# A minibinder against a bacterial molybdopterin oxidoreductase

The target is a bacterial molybdopterin oxidoreductase, or possibly one domain of it.

Target sequence: MEKEMICIVCPVGCHISVNTETYEVKGNSCPRGEVYGKEELTAPKRVVTSTVKIKNALDKRCPVKTEKSIPKELNFKLMDELKNIELIAPVKRGDIVIKNVFNTGVDVVVTKDM

Starting binder: GRERLFRLFEEAARELGMDASEAIKELKESDGSDSELIGGLIYYLFNNAKDDEQEERIYKAEKELWRKVFN

Backbone model:
Amino acid sequence: MEKEMICIVCPVGCHISVNTETYEVKGNSCPRGEVYGKEELTAPKRVVTSTVKIKNALDKRCPVKTEKSIPKELNFKLMDELKNIELIAPVKRGDIVIKNVFNTGVDVVVTKDM
Amino acid sequence: GRERLFRLFEEAARELGMDASEAIKELKESDGSDSELIGGLIYYLFNNAKDDEQEERIYKAEKELWRKVFN
Repeated sequence: MEKEMICIVCPVGCHISVNTETYEVKGNSCPRGEVYGKEELTAPKRVVTSTVKIKNALDKRCPVKTEKSIPKELNFKLMDELKNIELIAPVKRGDIVIKNVFNTGVDVVVTKDM
Repeated sequence: GRERLFRLFEEAARELGMDASEAIKELKESDGSDSELIGGLIYYLFNNAKDDEQEERIYKAEKELWRKVFN
């Protein structure tokens, strides 16, 4: 049970493998690669891109994203929250749709002027 | 990789009964993360949905694409 990934913490870009049962990391050139591998298995994060409903625009939906990655387990919770949001045009890229979503320190923002 | 992503896009559109061939072609040519490309497809599908039932199916397809791509 090994999961392979590329460590992104430095320019070396080590191809590392992580044992999914023991969390042993192999292939890292430094201690930071070990931490990265364990964290990707235990606390993965994703930037979420999706849409919300919008009024007074040519299109029915407005694209949005999290400004930074958020814990992966929050992705579907966020999609459920976005289903209940309706914006009113005009909106600008960067407008905050949700401030500090789920207390992550991350905002959800508009990605297109509409 | 990206070939699998676009096969998943084609499958999703087919299951919805929607023609997204031009949108998928454009997404193949764009610069974006897998997350952003999924968002682009879903944006197109919602804007072309014909009724509320199809919109609900698109919402479910969004979650399924996320599961398939990001586990």

All structures and binding effects described here come from prediction rather than measurement.

## The ends of helix 4 and the face of helix 3

Round 1 tries A49K/E56D/F70Y, and computed binding goes down sharply. In the starting binder, the Ala49 backbone hydrogen-bonds to target Lys60, Glu56 pairs with target Lys83, and Phe70 rests on target Arg46. The variant cannot be placed reliably, so the responsible substitution is unclear.

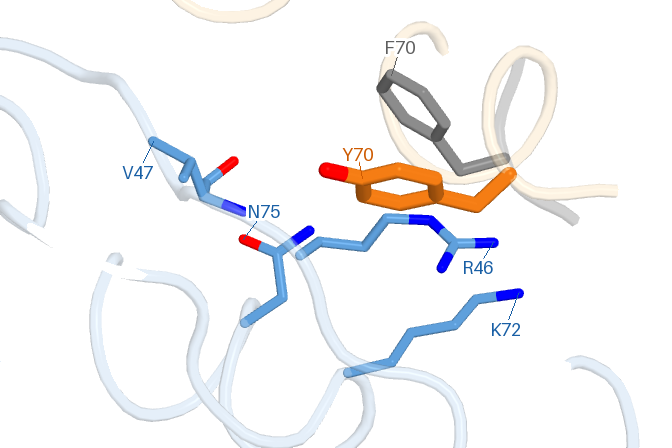
Binder F70Y near target Arg46 and Lys72, with the old side chain gray, the new one orange and target residues blue. These views use one predicted model apiece and draw its polar contacts as dashes; the text counts only contacts that most of the models share.

Round 2, Y43A/N71E, scores below the starting design, which remains the incumbent. Binder Tyr43 lies against target Thr51, Asp59, Arg61 and Pro63 and hydrogen-bonds to Asp59 and Lys112, while binder Asn71 bonds to target Lys72. Losing the tyrosine ring is a plausible cost, but the new pose is uncertain and the substitutions are not separated.

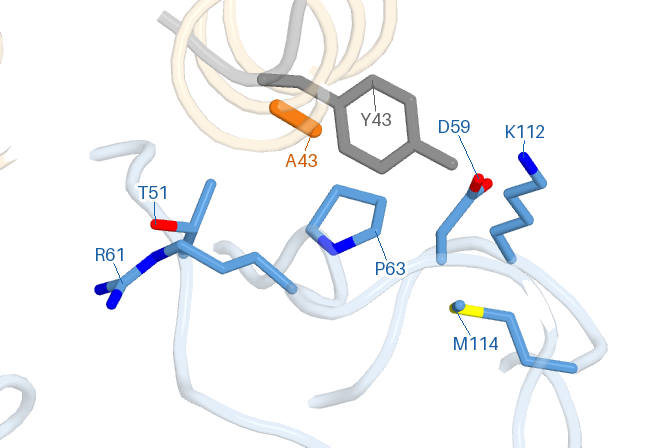
Binder Y43A among target Thr51, Asp59, Arg61, Pro63 and Lys112.

## Along target Arg46 to Ser50

With E62Q in round 3, the modelled interaction gets stronger, and the variant becomes the incumbent. Like the glutamate, binder Gln62 hydrogen-bonds to target Ser50 and leans on Met79. A neutral amide may simply be cheaper to bury here. Elsewhere, the binder's Gly39 backbone gains a bond to target Thr49, and binder Glu55 a salt bridge to target Arg61, although binder Tyr43 and Trp66 lose their packing against target Asp59 and Arg46, respectively.

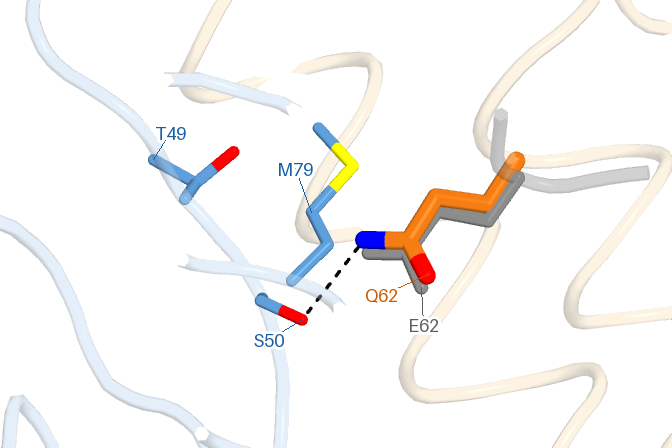
Binder E62Q beside target Thr49, Ser50 and Met79.

Round 4 brings S35E, which is favored by the calculation and carried forward. Binder Ser35 uses its hydroxyl to bond to target Thr49 and the Val47 backbone. Glutamate gives that up but keeps the backbone bond to target Thr49, and it lies along Arg46 to form a salt bridge. Binder Trp66 also regains that arginine, suggesting that the long acidic side chain helps hold it in position.

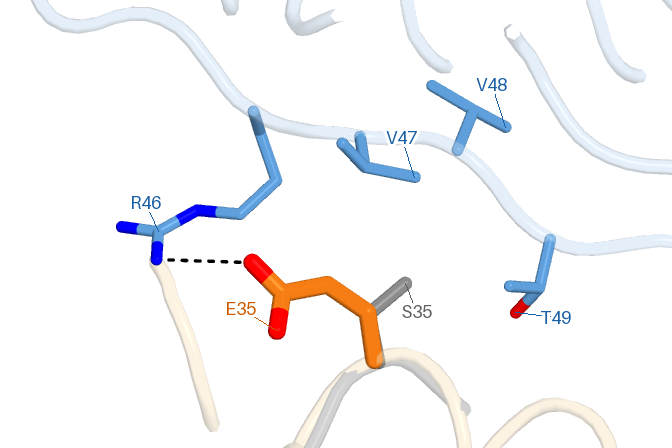
Binder S35E with target Arg46, Val47, Val48 and Thr49.

## The aromatic residues of helices 3 and 4

In round 5, E36Q/Y43H/E55D makes the design much less likely to bind, by the model. In the incumbent, Glu36 only grazes target Thr49, Tyr43 bonds to target Asp59 and Lys112, and Glu55 pairs with target Arg61. The shorter histidine and aspartate might miss those partners, but there is no dependable pose to check.

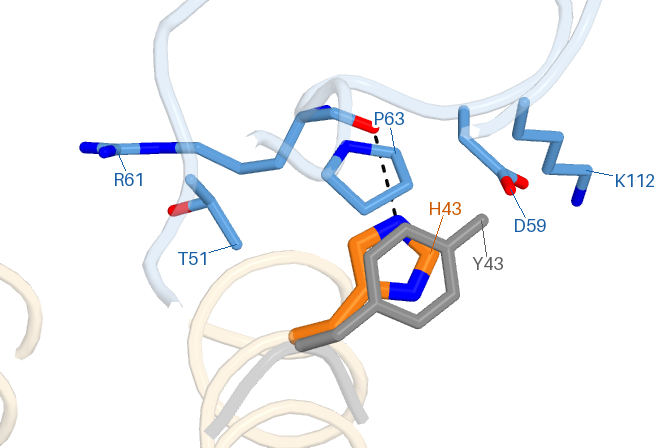
Binder Y43H near target Asp59, Pro63 and Lys112.

Round 6 tests F70Y alone, and it scores far below the incumbent. Binder Tyr70 retains both the packing against target Arg46 and the backbone bond to Lys72, while binder Trp66 loses touch with that arginine. The same loss accompanies a gain in round 3, so the contacts do not explain a drop this large. The added hydroxyl may be poorly accommodated.

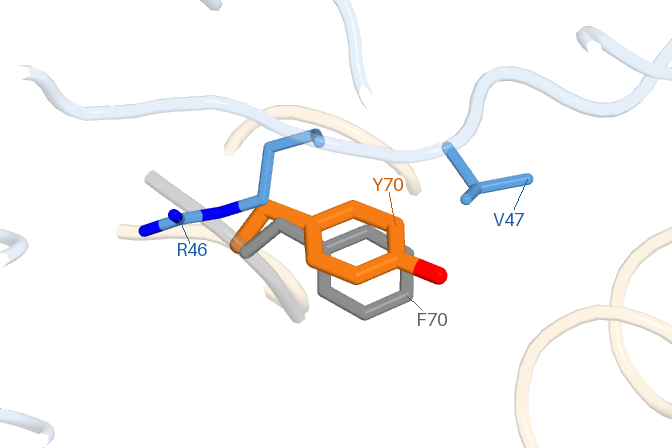
Binder F70Y by target Arg46 and Val47, with the old binder laid onto the new pose.

W66S, in round 7, greatly weakens the modelled interaction. Binder Trp66 spreads across target Arg46, Val48, Phe76 and Met79, whereas serine only brushes Asn75, Phe76 and Met79. This largely hydrophobic patch appears to need a broad side chain to cover it.

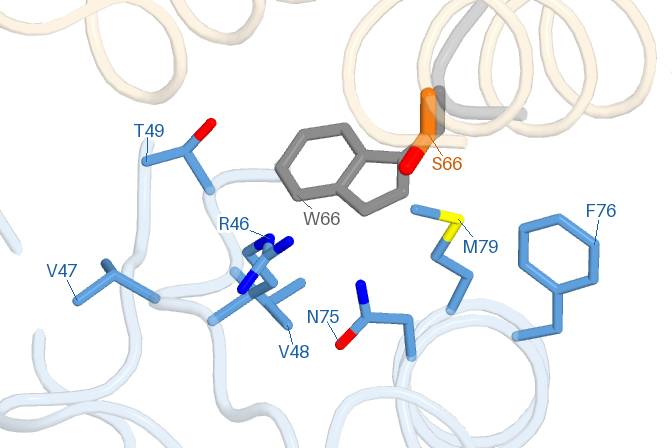
Binder W66S against target Arg46, Val48, Phe76 and Met79.

Round 8 pairs Y43F/R67K, and the calculation disfavors it. Binder Phe43 packs widely, on target Thr51, Asp59, Arg61, Cys62 and Pro63, but has no hydroxyl for Asp59 and Lys112. Binder Lys67 hardly reaches target Phe76, on which the arginine rests. Either loss could matter, and the extra ring packing evidently does not compensate.

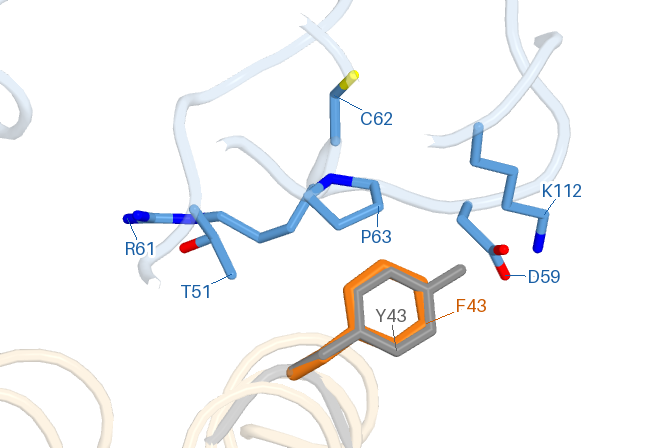
Binder Y43F with target Thr51, Asp59, Arg61, Cys62, Pro63 and Lys112.

Round 9 introduces L5M/Q54L/Y59F, and computed binding goes up, so all three enter the incumbent. Binder positions 5 and 54 have no lasting target contact before or after. Binder Tyr59 bonds to target Arg61 and touches Lys83, while Phe59 settles against target Met79, Asp80 and Lys83. The salt bridge from binder Glu55 to target Arg61 also disappears. A better fit of the nonpolar ring against the target helix is a reasonable inference, though the other substitutions may contribute.

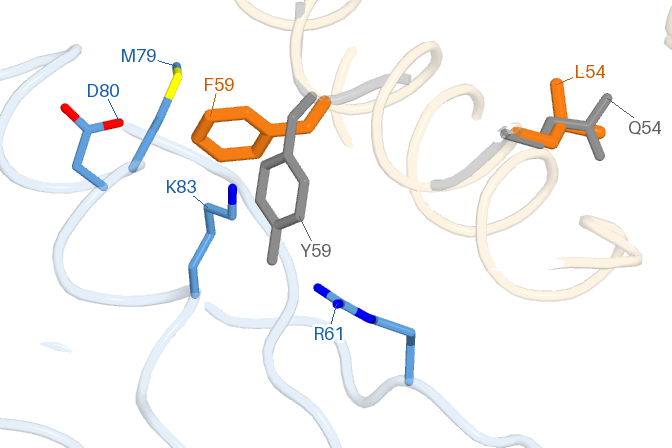
Binder Y59F and Q54L, shown with target Arg61, Met79, Asp80 and Lys83.

In round 10, E56S/F59L/Q62A is strongly disfavored by the calculation. It removes the binder's acid facing target Lys83, the ring against Met79, Asp80 and Lys83, and the amide bonded to Ser50. No trustworthy pose emerges, and the cost cannot be divided among them.

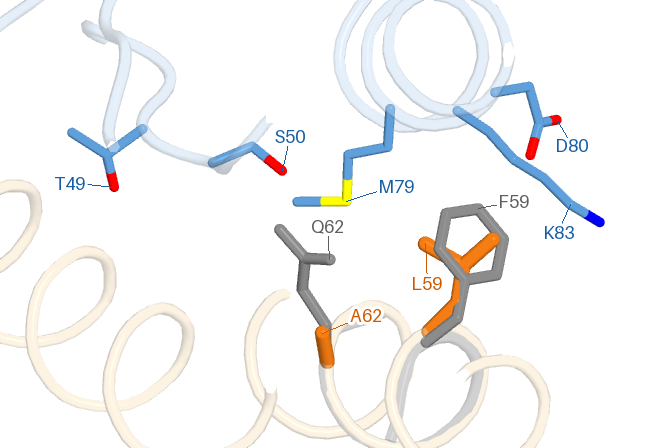
Binder F59L and Q62A near target Ser50, Met79, Asp80 and Lys83.

Round 11 makes the single substitution Y43K, and computed binding falls steeply. Binder Lys43 still touches target Thr51 and Pro63, but it loses the tyrosine's hydrogen bonds and puts a positive charge near target Lys112. The bond from binder Gly39 to target Thr49 goes too. Repulsion probably adds to the cost of losing the hydroxyl, despite the nearby target Asp59.

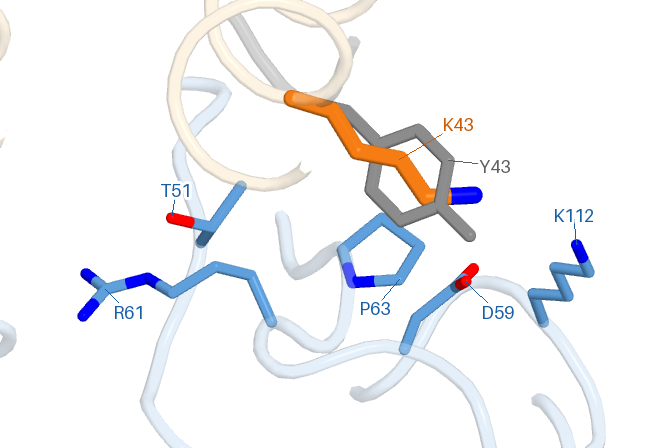
Binder Y43K beside target Thr51, Asp59, Pro63 and Lys112.

## The charged residues along helix 4

Round 12, D52E, scores about level with the incumbent and is not kept. Neither acid at binder position 52 engages the target steadily, which fits the lack of effect.

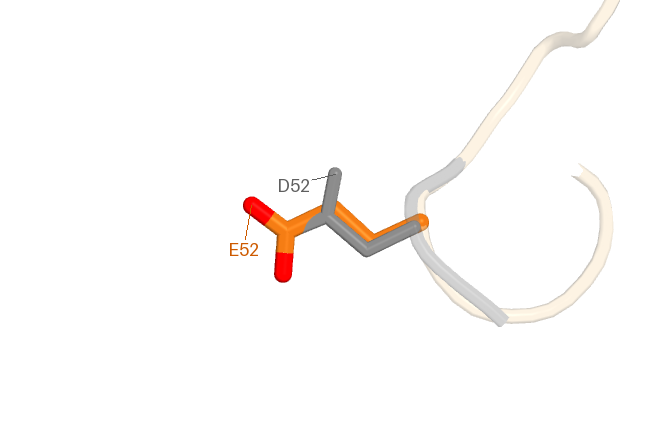
Binder D52E, with no target residue near enough to draw.

K68R in round 13 likewise leaves computed binding essentially unchanged, and the incumbent stands. Binder position 68 keeps its positive charge and makes no persistent target contact in either form.

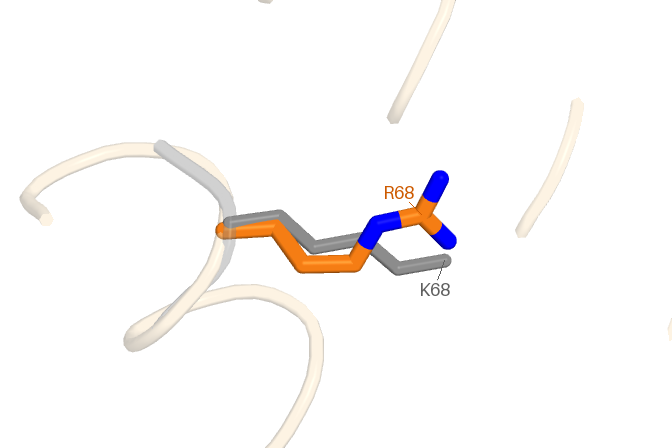
Binder K68R, with no target residue within drawing range.

With E3R/E55D in round 14, the design is more likely to bind, by the model, and becomes the incumbent. Binder position 3 stays out of contact. Binder Glu55 by now pairs with target Lys60, and Asp55 keeps that salt bridge while binder Asp52 joins it. Binder Phe59 gains packing on target Arg61, and binder Gln62 bonds to the target Thr49 backbone. In exchange, binder Tyr43 and Asn47 lose packing on target Thr51 and Arg61, respectively, and binder Ala49 loses its bond to target Lys60. The shorter acid may let helix 4 sit better, but neither substitution is tested alone.

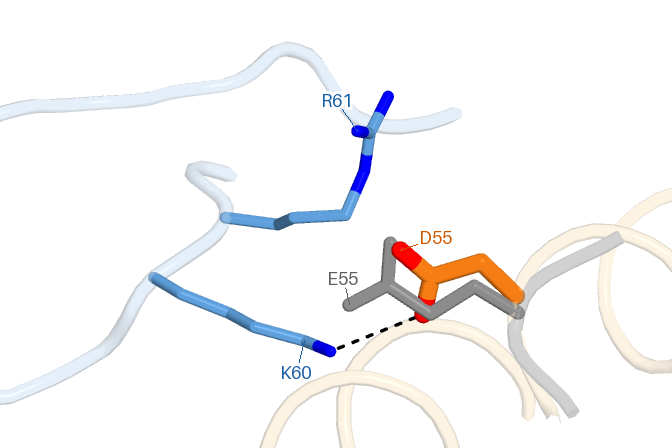
Binder E55D next to target Lys60 and Arg61.

Round 15 combines D52L/F70Y, and the modelled interaction gets far weaker. Binder Leu52 gives up the salt bridge to target Lys60. Binder Tyr70 touches target Ile8 and Arg46 but loses its backbone bond to Lys72, and binder Glu35 leaves target Arg46 for Val47. As in round 6, tyrosine comes with disturbed contacts around that arginine, so it may account for much of the drop.

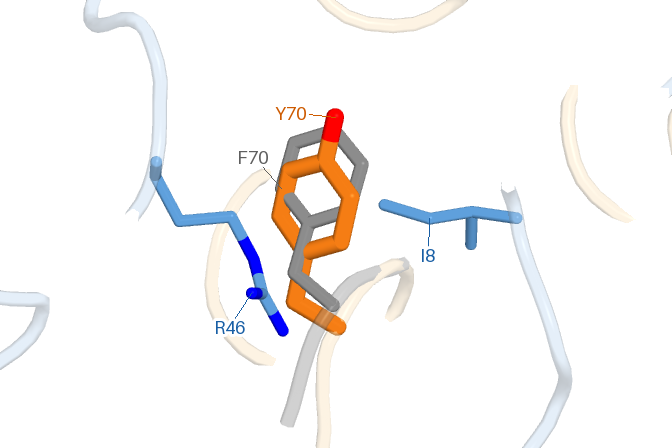
Binder F70Y by target Ile8 and Arg46, with the old binder superimposed on the new pose.

Round 16, D55S/K63Y/F70M, scores far below the incumbent. It takes away the binder charges paired with target Lys60 and Asp80, along with the ring on Arg46. Any of these could matter, but the predicted placement is too uncertain to say which.

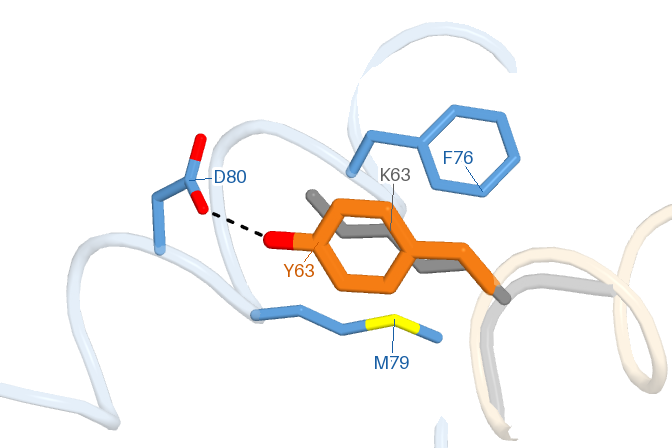
Binder K63Y near target Phe76, Met79 and Asp80.

## The interface as a whole

The best design is the incumbent from round 14, carrying E3R/L5M/S35E/Q54L/E55D/Y59F/E62Q. Its computed binding is far above that of the start, and its interface is predicted with confidence.

Final binder: GRRRMFRLFEEAARELGMDASEAIKELKESDGSDEELIGGLIYYLFNNAKDDELDERIFKAQKELWRKVFN

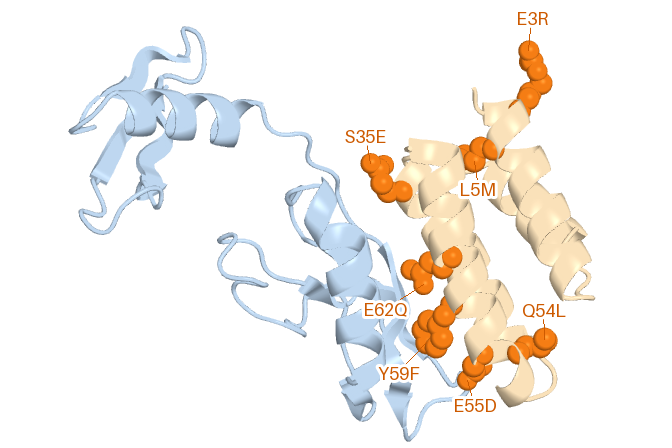
The final complex, with the target pale blue, the binder pale orange and side chains that differ from the start as orange spheres.

The predictions favor a binder that presents aromatic side chains from helices 3 and 4 and surrounds them with complementary polar groups. The clearest evidence, from single substitutions, supports a bulky Trp66 over target Val48, Phe76 and Met79, an acidic Glu35 and a nonpolar Phe70 at target Arg46, a neutral Gln62 at target Ser50, and Tyr43 between target Asp59 and Lys112.

Combined substitutions give more tentative support to binder Phe59, to acids at binder positions 52 and 55 facing target Lys60, and to the salt bridges from binder Glu56 and Lys63 to target Lys83 and Asp80. In the binder, the calculation argues against a hydroxyl on the ring at position 70, a small polar residue at 66 and a positive charge at 43, where no tested replacement for tyrosine appears in a favored design.